The site on this target poses a mixed chemical problem. Positive charge is plentiful, from Lys26, Arg27, Arg29, Arg35 and Lys96, but acidic Asp28, Asp99 and Glu103 sit among those residues, and Leu23, Ile36, Tyr100 and Leu104 add greasy or aromatic surface. A binder has to answer all three without burying a charge it cannot pair.

The target was the HNHc domain containing protein from an uncultured Caudovirales phage; HNH domains are best known from nucleases. The binder was a nanobody, which recognizes its target mainly through three loops, CDR1, CDR2 and CDR3. Residues are numbered straight along each chain as shown, not by an antibody scheme. Every structure and every verdict here came from computation, not from an experiment, and any of them may be mistaken.

The target sequence: MKRSTIRRTIKHKDPVTPGVRELVLKRDRGCIASRIGMPGLCGSQFGPSPYPTLEIDHVNNAGLGKRGPSTQENLVTLCGLHHRMKTEQGRIWRPKINDYLSELYSES

The starting nanobody: QVQLQESGGGLVQAGGSLRLSCAVSGISSLPKLMYWYRQAPGKQRELVAIILKNGNTTYADSAKGRFTISRDNTKNTVYLQMDNLKPEDTAVYYCNALYRDTDYWGQGTQVTVSS

Folding the sequences together gives this model.
């Protein structure tokens, strides 16, 4: 009798595909911080820089500590510095990022 | 189908002003994000300004305080007001739109700033 195979599935969250990443980067044309009133200069996780790194942020969670979907309607481009700021101060910035996305994807 | 047409470029002395226009046709309303880019000879195309439908904007550092992007949704037109122009602003200026995940570019309008 076969033993049931222990599935080695850490169910990875829906990863951002290269195509979706490209769409989000093209849409945003860089860090969106200034469009939502985030303070400070752009940069990296190491601080302000004239050559900021760019990261894709999952804006909304799916609940239970899980990230929301990896679709362009839940993704924005933030530099490393502002991405850390959003992560640390999500209660402040998530609503403003959602306003930005709602402006882009609302029907009216 | 979607077409962008820039106008308003020309020759201007340093310190002067120009207003560029970008007329968008082939769609019933302006896309929610509209962009201005520029490309100087021998340089990569660079972003100048972004405007959202709600009027929120982003400017490149080289444009802040001197350039103003605006939109007129009734005319399906985007503008770039350029003040206090410098020779470094000499470039072809392009209007750009992202519509249904496709980039659309105008043919560009030449801006030349003499010293």
């Amino acid at each position: 009798m076969k033993r049931s195979t222990i599935r080695r599935t850490i169910k990875h969250k829906d990863p951002v595909t290269p195509g979706v990443r490209e769409l989000v980067l093209k849409r945003d044309r860089g860090c969106i911080a200034s469009r939502i009133g985030m303070p400070g200069l752009c940069g990296s996780q190491f601080g302000p820089s004239p050559y900021p790194t760019l990261e894709i942020d999952h804006v909304n969670n799916a609940g239970l500590g899980k990230r929301g979907p990896s679709t362009q309607e839940n993704l924005v481009t933030l530099c490393g510095l502002h991405h850390r700021m959003k992560t640390e101060q999500g209660r402040i910035w998530r609503p403003k990022i959602n306003d930005y996305l709602s402006e882009l994807y609302s029907e009216s | 189908q979607v077409q962008l047409q820039e106008s308003g470029g020309g020759l201007v002395q340093a310190g002067g002003s120009l207003r560029l226009s970008c007329a968008v046709s082939g769609i019933s309303s302006l896309p929610k994000l509209m962009y201005w880019y520029r490309q100087a000879p021998g340089k990569q195309r660079e972003l100048v300004a972004i405007i959202l439908k709600n009027g929120n904007t982003t400017y490149a550092d080289s444009a802040k305080g001197r350039f103003t992007i605006s939109r007129d949704n009734t005319k399906n037109t985007v503008y770039l007001q350029m003040d206090n122009l410098k020779p470094e602003d000499t470039a072809v200026y392009y209007c750009n739109a992202l519509y249904r995940d496709t980039d659309y570019w105008g043919q560009g309008t030449q801006v030349t700033v003499s010293s």

Each design was compared with the parent sequence, meaning the best design up to that point. At the outset, the modelling could not place the nanobody on the target with any confidence.

## Design 1: L98G

This substitution took Leu98, in CDR3, down to glycine. Should L98G be made, the prediction was that recognition of the target would deteriorate. The parent sequence stayed as it was. Neither version had a trustworthy pose, so no contacts explain the result. The loss of a greasy side chain is a possible reason, but only an inference.

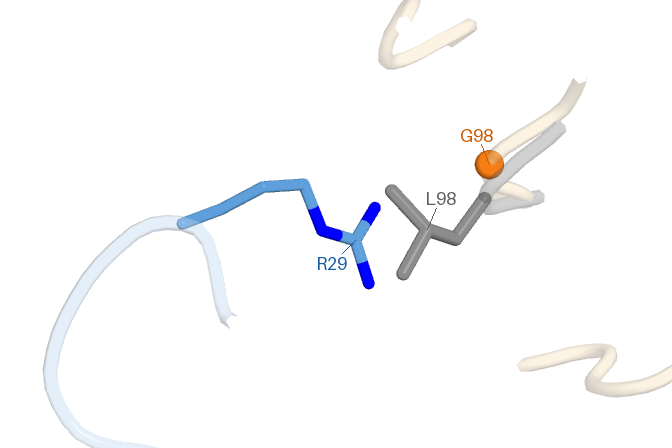
Close-up of L98G, with the old binder laid onto the new pose: old side chain gray, new one orange, and the target's Arg29 blue. Dashes in these pictures mark polar contacts in a single prediction; the text counts only contacts that most of the models share.

## Design 2: N54G + D103E

Here Asn54 in CDR2 became glycine, and Asp103 in CDR3 became glutamate. My read on the pair was probably no real difference in affinity, so the parent was kept. Again there was no reliable pose on either side. Asp to Glu keeps the negative charge and adds a little length, which may be part of why so little changed.

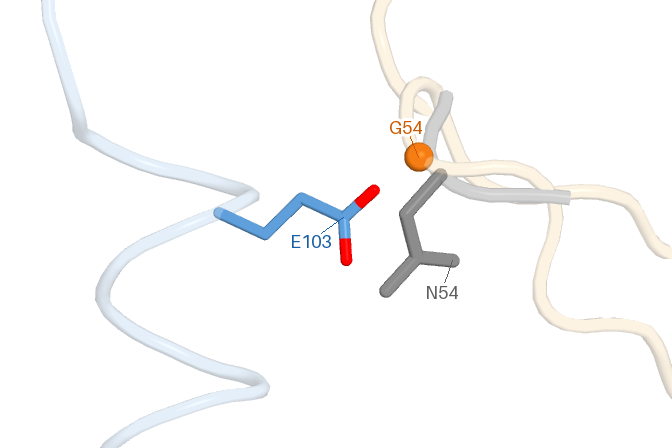
Close-up of N54G, shown with the target's Glu103.

## Design 3: G55F + T58W

Both substitutions fell in CDR2, and both added an aromatic ring: Gly55 to phenylalanine and Thr58 to tryptophan. Scoring the pair suggested poorer binding to the target, and neither was carried forward. With no dependable pose before or after, the contacts could not say which substitution hurt, or whether both did.

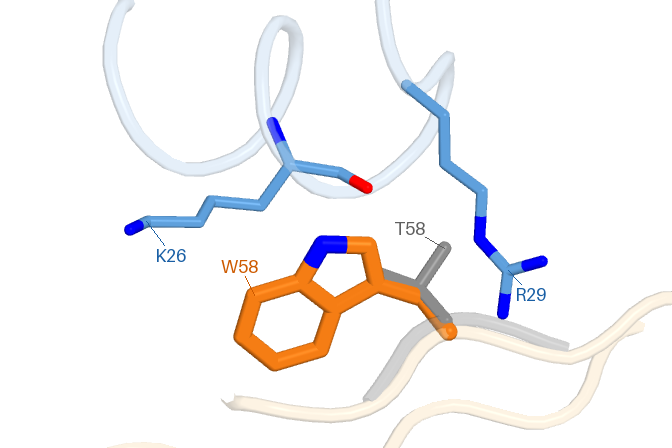
Close-up of T58W, with the old binder laid onto the new pose and the target's Lys26 and Arg29 drawn.

## Design 4: G55F + T57P

Phenylalanine at position 55 came back, this time with Thr57, two residues along in CDR2, changed to proline. Looking at G55F + T57P, the predicted binding verdict was strongly favorable, a large gain, and both substitutions entered the parent sequence.

The model now had a confident pose. Phe55 lay against the target's Ile36, Asp99, Tyr100 and Glu103, while Pro57 made no lasting contact. Glycine has no side chain to offer, so the new aromatic surface beside Ile36 and Tyr100 probably helped. Proline, which stiffens a backbone, may have mattered too; the two were not separated.

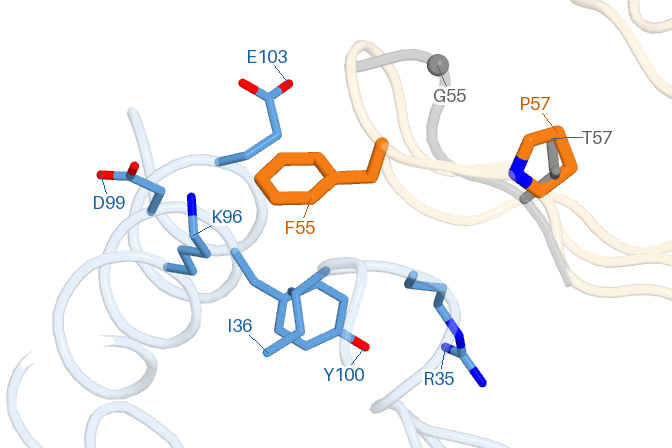
Close-up of G55F + T57P, with the old binder laid onto the new pose and the target's Arg35, Ile36, Lys96, Asp99, Tyr100 and Glu103 drawn.

## Design 5: S29F + F55Y

Ser29 in CDR1 became phenylalanine, and the new Phe55 became tyrosine. According to the prediction, this variant bound the target worse than the parent, which was left unchanged.

Ser29 had only grazed the target's Ser108, and Phe29 held no steady contact at all. Tyr55 stayed against Ile36, Tyr100 and Glu103, and its side chain hydrogen-bonded to the backbone of Asp99 and Tyr100. Those extra bonds did not rescue the design. The contacts do not settle which substitution was to blame.

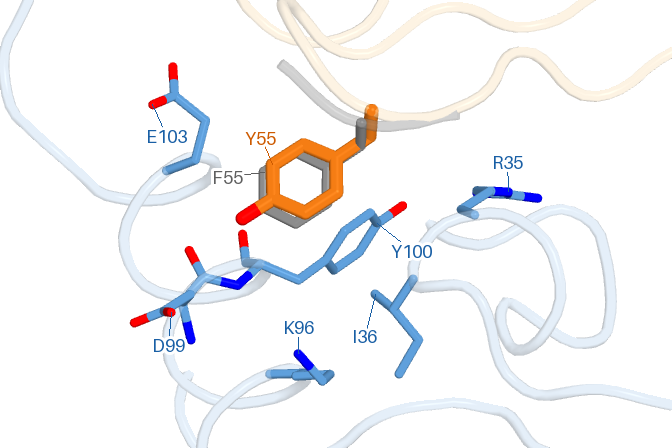
Close-up of F55Y, shown with the target's Arg35, Ile36, Lys96, Asp99, Tyr100 and Glu103.

## Design 6: K32T + N96M

Lys32 in CDR1 became threonine, and Asn96 in CDR3 became methionine. For K32T + N96M, the predicted affinity change was a large loss, and the parent stood.

In the parent, Lys32 reached the backbone of the target's Glu103, hydrogen-bonded to Ser106 and lay along Leu104. Threonine kept only the contacts with Glu103 and Leu104. Asn96 had hydrogen-bonded to Arg29, which methionine merely brushed. Lys53 and Asn54 formed new hydrogen bonds to Glu103, but Ile50 and Leu52 lost contacts. Losing polar partners at both positions is a likely reason, though the shares cannot be split.

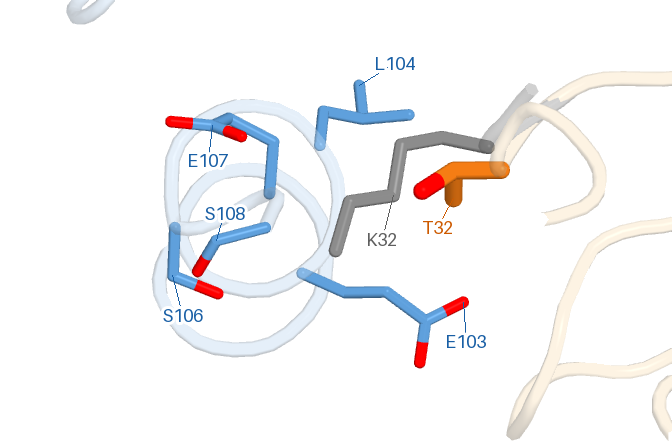
Close-up of K32T, shown with the target's Glu103, Leu104, Ser106, Glu107 and Ser108.

## Design 7: S29L + D103E

Ser29 was replaced by leucine, and Asp103 by glutamate. Should S29L + D103E be made, recognition of the target was predicted to improve. Both substitutions joined the parent sequence.

Asp103 had paired its charge with the target's Lys26 and Arg29, and Glu103 of the binder kept both salt bridges. Leu29 lost the faint touch on Ser108, yet Lys32 gained a hydrogen bond to that residue's backbone. Ile50 let go of Arg35. The contacts changed too little to show where the gain came from, or which substitution brought it.

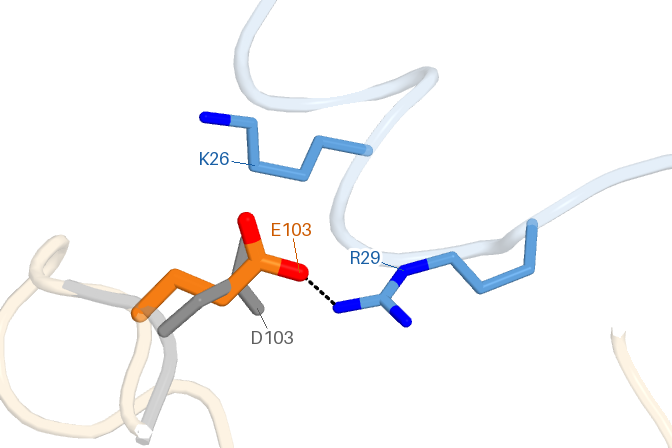
Close-up of D103E, shown with the target's Lys26 and Arg29.

## Design 8: Y35D

Tyr35, in CDR1, was swapped for aspartate, putting a negative charge near the target's arginines. My read on Y35D was probably a loss in affinity, and a large one; the parent was kept.

Tyr35 had hydrogen-bonded to the backbone of Arg27 and rested against Arg29. Asp35 did form a salt bridge with Arg29, but the Arg27 bond went, and Leu33 also lost its contact with Arg27. The new charge pair probably did not make up for the missing aromatic surface.

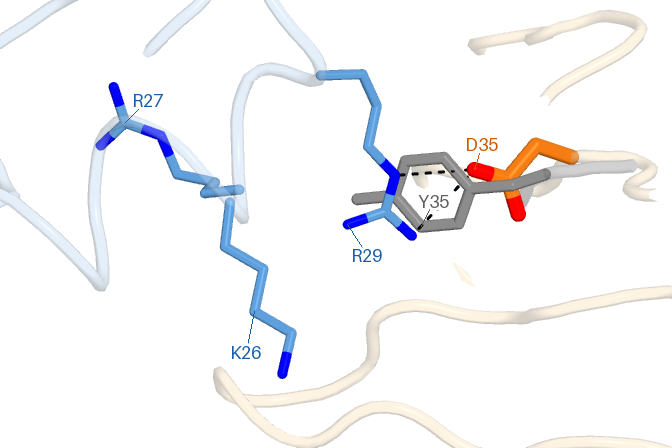
Close-up of Y35D, shown with the target's Lys26, Arg27 and Arg29.

## Design 9: K53Y

Lys53, in CDR2, became tyrosine. Scoring K53Y suggested poorer binding to the target, so lysine stayed.

Both side chains made only slight contact with the target's Glu103. Elsewhere, Lys32 gained a salt bridge with Glu103, and Ile50 met Arg35, so the contact list alone would not have predicted a loss. One possible reason is that tyrosine gave up a positive charge close to an acidic residue.

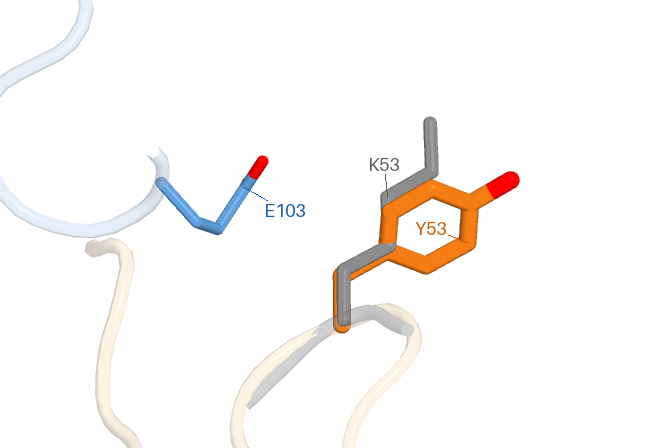
Close-up of K53Y, shown with the target's Glu103.

## Design 10: Y35A + F55L

Two aromatic residues were cut back together: Tyr35 to alanine and Phe55 to leucine. Looking at Y35A + F55L, the predicted binding verdict was strongly unfavorable, and the parent remained.

The model lost its confident pose altogether. Gone with it were Tyr35's contacts with Arg27 and Arg29, and Phe55's with Ile36, Asp99, Tyr100 and Glu103. Loss of aromatic surface at both places is the likely reason, but the pair does not tell us how much each mattered.

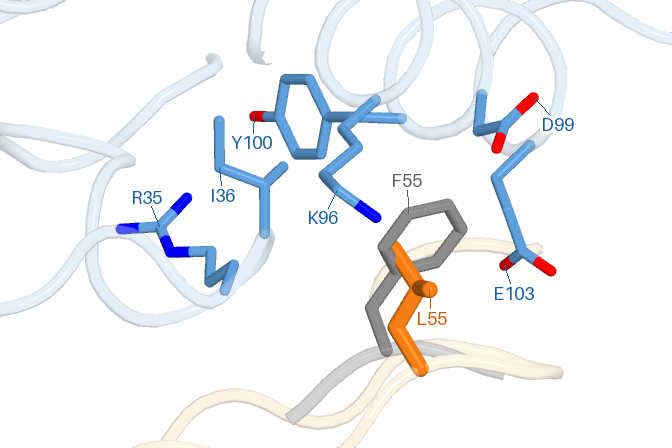
Close-up of F55L, shown with the target's Arg35, Ile36, Lys96, Asp99, Tyr100 and Glu103.

## Design 11: K53R + D101N

Lys53 became arginine, keeping its positive charge, and Asp101 in CDR3 became asparagine, losing its negative one. According to the prediction, the variant bound the target no differently from the parent, which was not changed.

Arg53 formed a salt bridge with the target's Glu103, where lysine had made only light contact. Asn101 stayed against Leu23, just as Asp101 had. The added salt bridge brought no visible benefit, perhaps because lysine already supplied the charge.

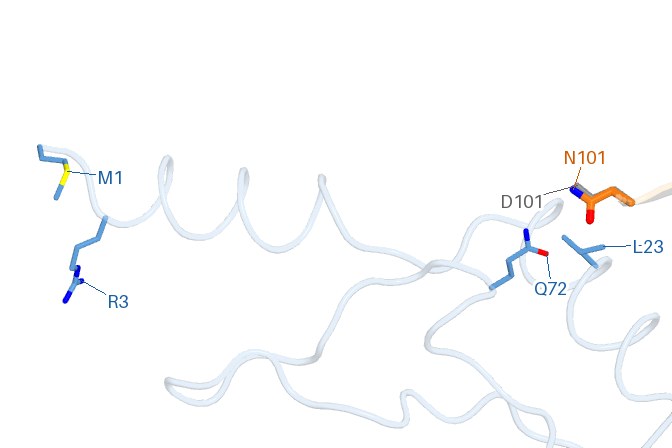
Close-up of D101N, shown with the target's Met1, Arg3, Leu23 and Gln72.

## Design 12: N54G

Asn54 was changed to glycine, this time alone. For N54G, the predicted affinity change was a gain, and glycine entered the parent sequence.

Asn54 had made only a marginal contact with the target's Glu103, and glycine made none that lasted. The neighbors did better: Lys32 gained a salt bridge with Glu103, while Ile50 and Phe55 both came up against Arg35. Removing a side chain that contributed little may have let the residues around it settle more closely.

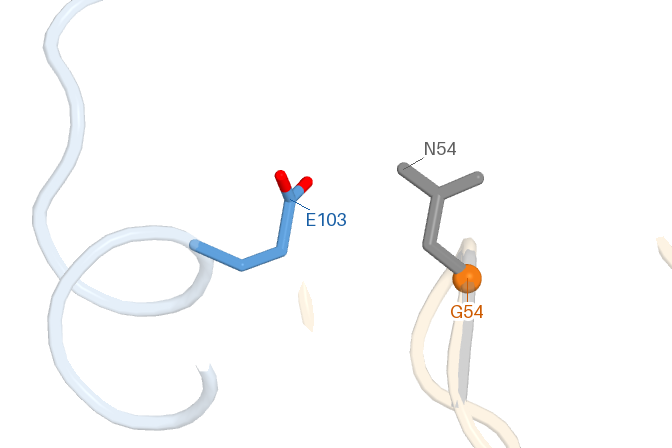
Close-up of N54G in the later parent sequence, shown with the target's Glu103.

## Design 13: T58W + D101L

Thr58 became tryptophan, and Asp101 became leucine. Should T58W + D101L be made, recognition of the target was predicted to continue unaltered, so neither was adopted.

Thr58 had hydrogen-bonded to the target's Arg35; Trp58 lay against that arginine instead. Leu101 kept the contact with Leu23, and Ile50 lost Arg35. Broad contact with Arg35 may have stood in for the lost hydrogen bond.

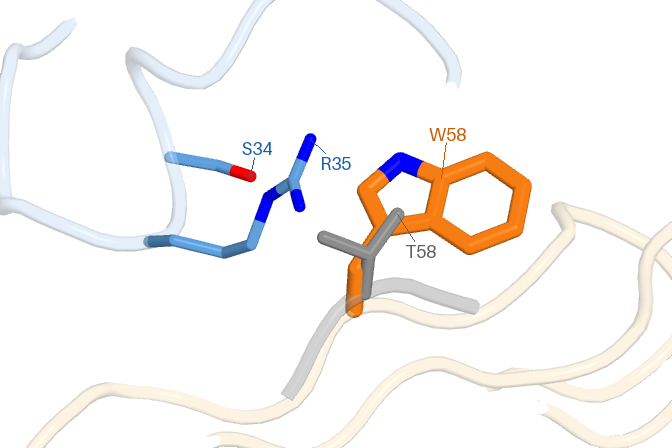
Close-up of T58W, shown with the target's Ser34 and Arg35.

## Design 14: T58E + D101M

The same two positions changed again, Thr58 to glutamate and Asp101 to methionine. My read on T58E + D101M was probably a loss in affinity, and a large one. The parent held.

Glu58 formed the salt bridge with Arg35 that its charge would suggest, and Met101 still touched Leu23. But Phe55 lost its contact with Arg35. Perhaps the new charge drew the arginine away from the ring; the contacts do not prove it, and methionine may share the blame.

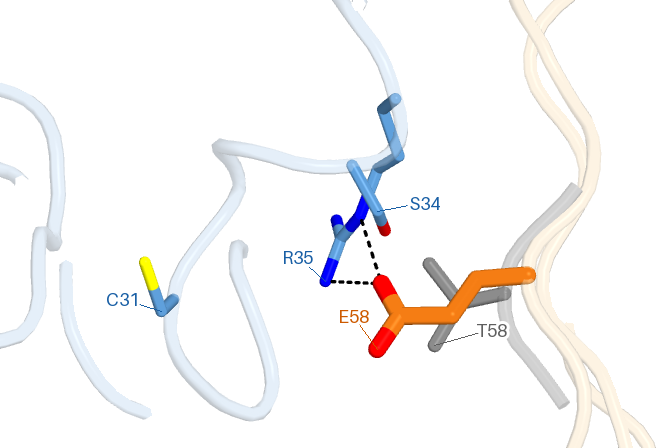
Close-up of T58E, shown with the target's Cys31, Ser34 and Arg35.

## Design 15: D101L

Leucine at position 101 was now tried by itself. Scoring D101L suggested poorer binding to the target, and aspartate was retained.

Both side chains rested against the target's Leu23, so the contacts do not explain the drop. Greasy against greasy looks sensible on paper, yet the prediction did not reward it. Giving up a polar side chain here may have carried a cost.

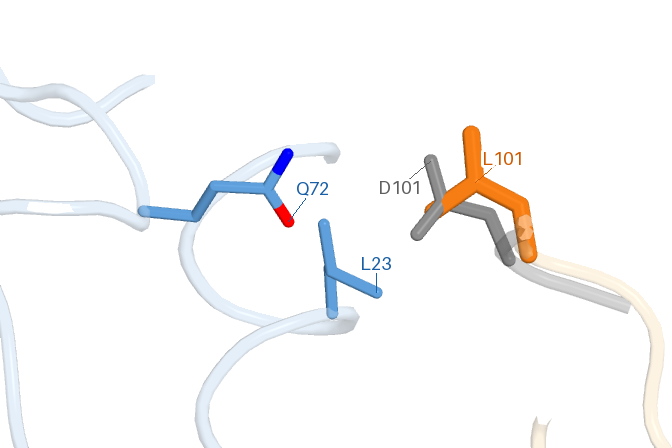
Close-up of D101L, shown with the target's Leu23 and Gln72.

## Design 16: N56R + L98V

Asn56 in CDR2 became arginine, and Leu98 in CDR3 became valine, a shorter greasy residue. Looking at N56R + L98V, the predicted binding verdict was strongly unfavorable, and both were dropped.

The confident pose disappeared. In the parent, Asn56 bonded through its side chain to the backbone of Ser34, paired backbone to backbone with Arg35 and lay against that residue. Leu98 sat on Lys26 and Arg27. An extra positive charge beside Arg35 is a plausible culprit, but the valine was not tested apart from it.

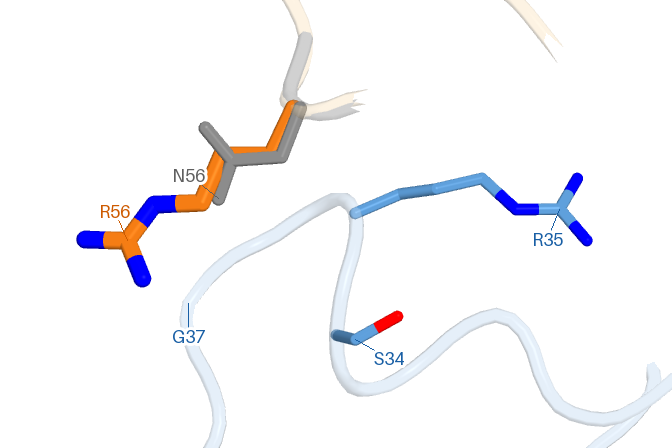
Close-up of N56R, shown with the target's Ser34, Arg35 and Gly37.

## Design 17: D101N

Asparagine returned at position 101, with no companion. According to the prediction, D101N bound the target no differently from the parent, and aspartate stayed.

Asn101 kept the contact with the target's Leu23. The two side chains are close in size and both polar, so the negative charge itself probably counts for little here.

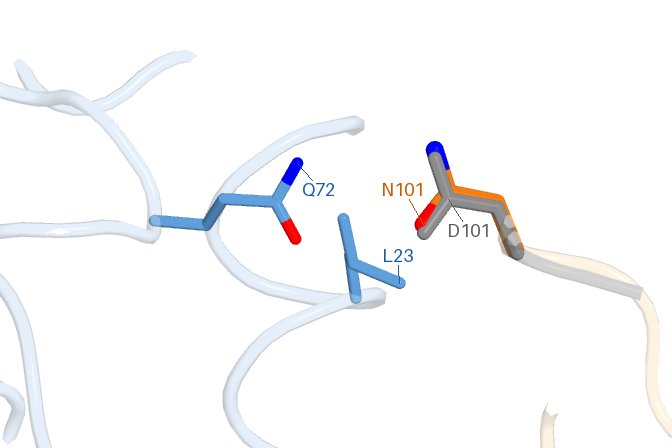
Close-up of D101N as a single substitution, shown with the target's Leu23 and Gln72.

## Design 18: D101S

Asp101 was shortened to serine. For D101S, the predicted affinity was at parity with the parent, which again stayed the same.

Ser101 only skimmed the target's Leu23, while Leu29 picked up a contact with Ser108. The weaker touch on Leu23 seemed to cost nothing, which suggests that this contact carries little of the binding.

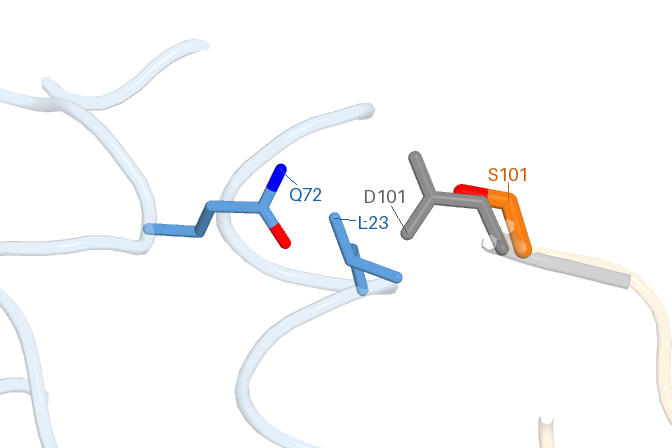
Close-up of D101S, shown with the target's Leu23 and Gln72.

## What this target wants from a binder

The best design overall was the one that added N54G to G55F, T57P, S29L and D103E. It was predicted to bind far better than the starting nanobody, with a confident modelled interface.

The final sequence: QVQLQESGGGLVQAGGSLRLSCAVSGISLLPKLMYWYRQAPGKQRELVAIILKGFNPTYADSAKGRFTISRDNTKNTVYLQMDNLKPEDTAVYYCNALYRDTEYWGQGTQVTVSS

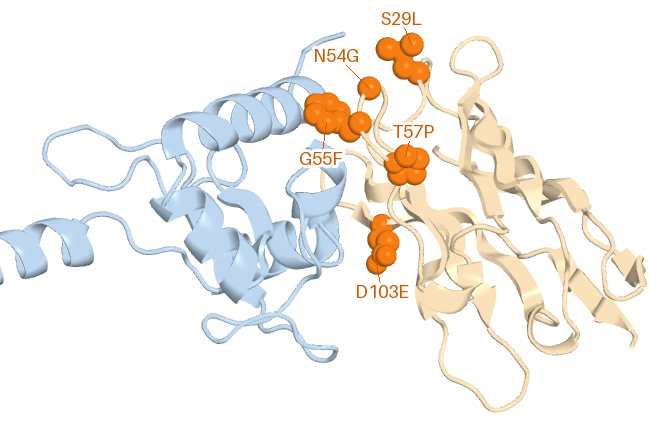
The whole final complex, with the target pale blue, the binder pale orange, and the side chains that differ from the start shown as orange spheres.

The predictions favor an aromatic anchor in CDR2. Phe55 reaches the target's Arg35, Ile36, Asp99, Tyr100 and Glu103, and every design that replaced it fared worse, though always with a second substitution alongside. It also failed to help when it first arrived with T58W, so its surroundings matter. Gly54 beside it was favored once the pose was established.

In CDR1, the predictions favor tyrosine at 35, against Arg27 and Arg29; aspartate alone was much worse there, salt bridge and all. Lysine at 32 serves Glu103, Leu104, Ser106 and Ser108, and losing it together with Asn96 was costly.

Around the target's positive patch, an acid at binder position 103 pairs with Lys26 and Arg29, and either Asp or Glu can do it. An acid is no cure-all, as Y35D showed and T58E hinted. Asn56 and Leu98 are best left alone: replacing both lost the pose, and L98G was unfavorable even at the start. Thr58 is a safe choice, since tryptophan brought no clear gain.

Position 53 favors a positive charge near Glu103, with lysine and arginine looking equivalent. Position 101 tolerates Asp, Asn or Ser, while leucine alone was worse. Leu33, Tyr37, Ile50 and Leu52 also line the modelled interface, but none was varied, so their importance remains open.

The broad advice from these predictions is to keep the aromatic and polar anchors, match charge where it costs no good contact, and not to count a new salt bridge or hydrogen bond as a gain in itself.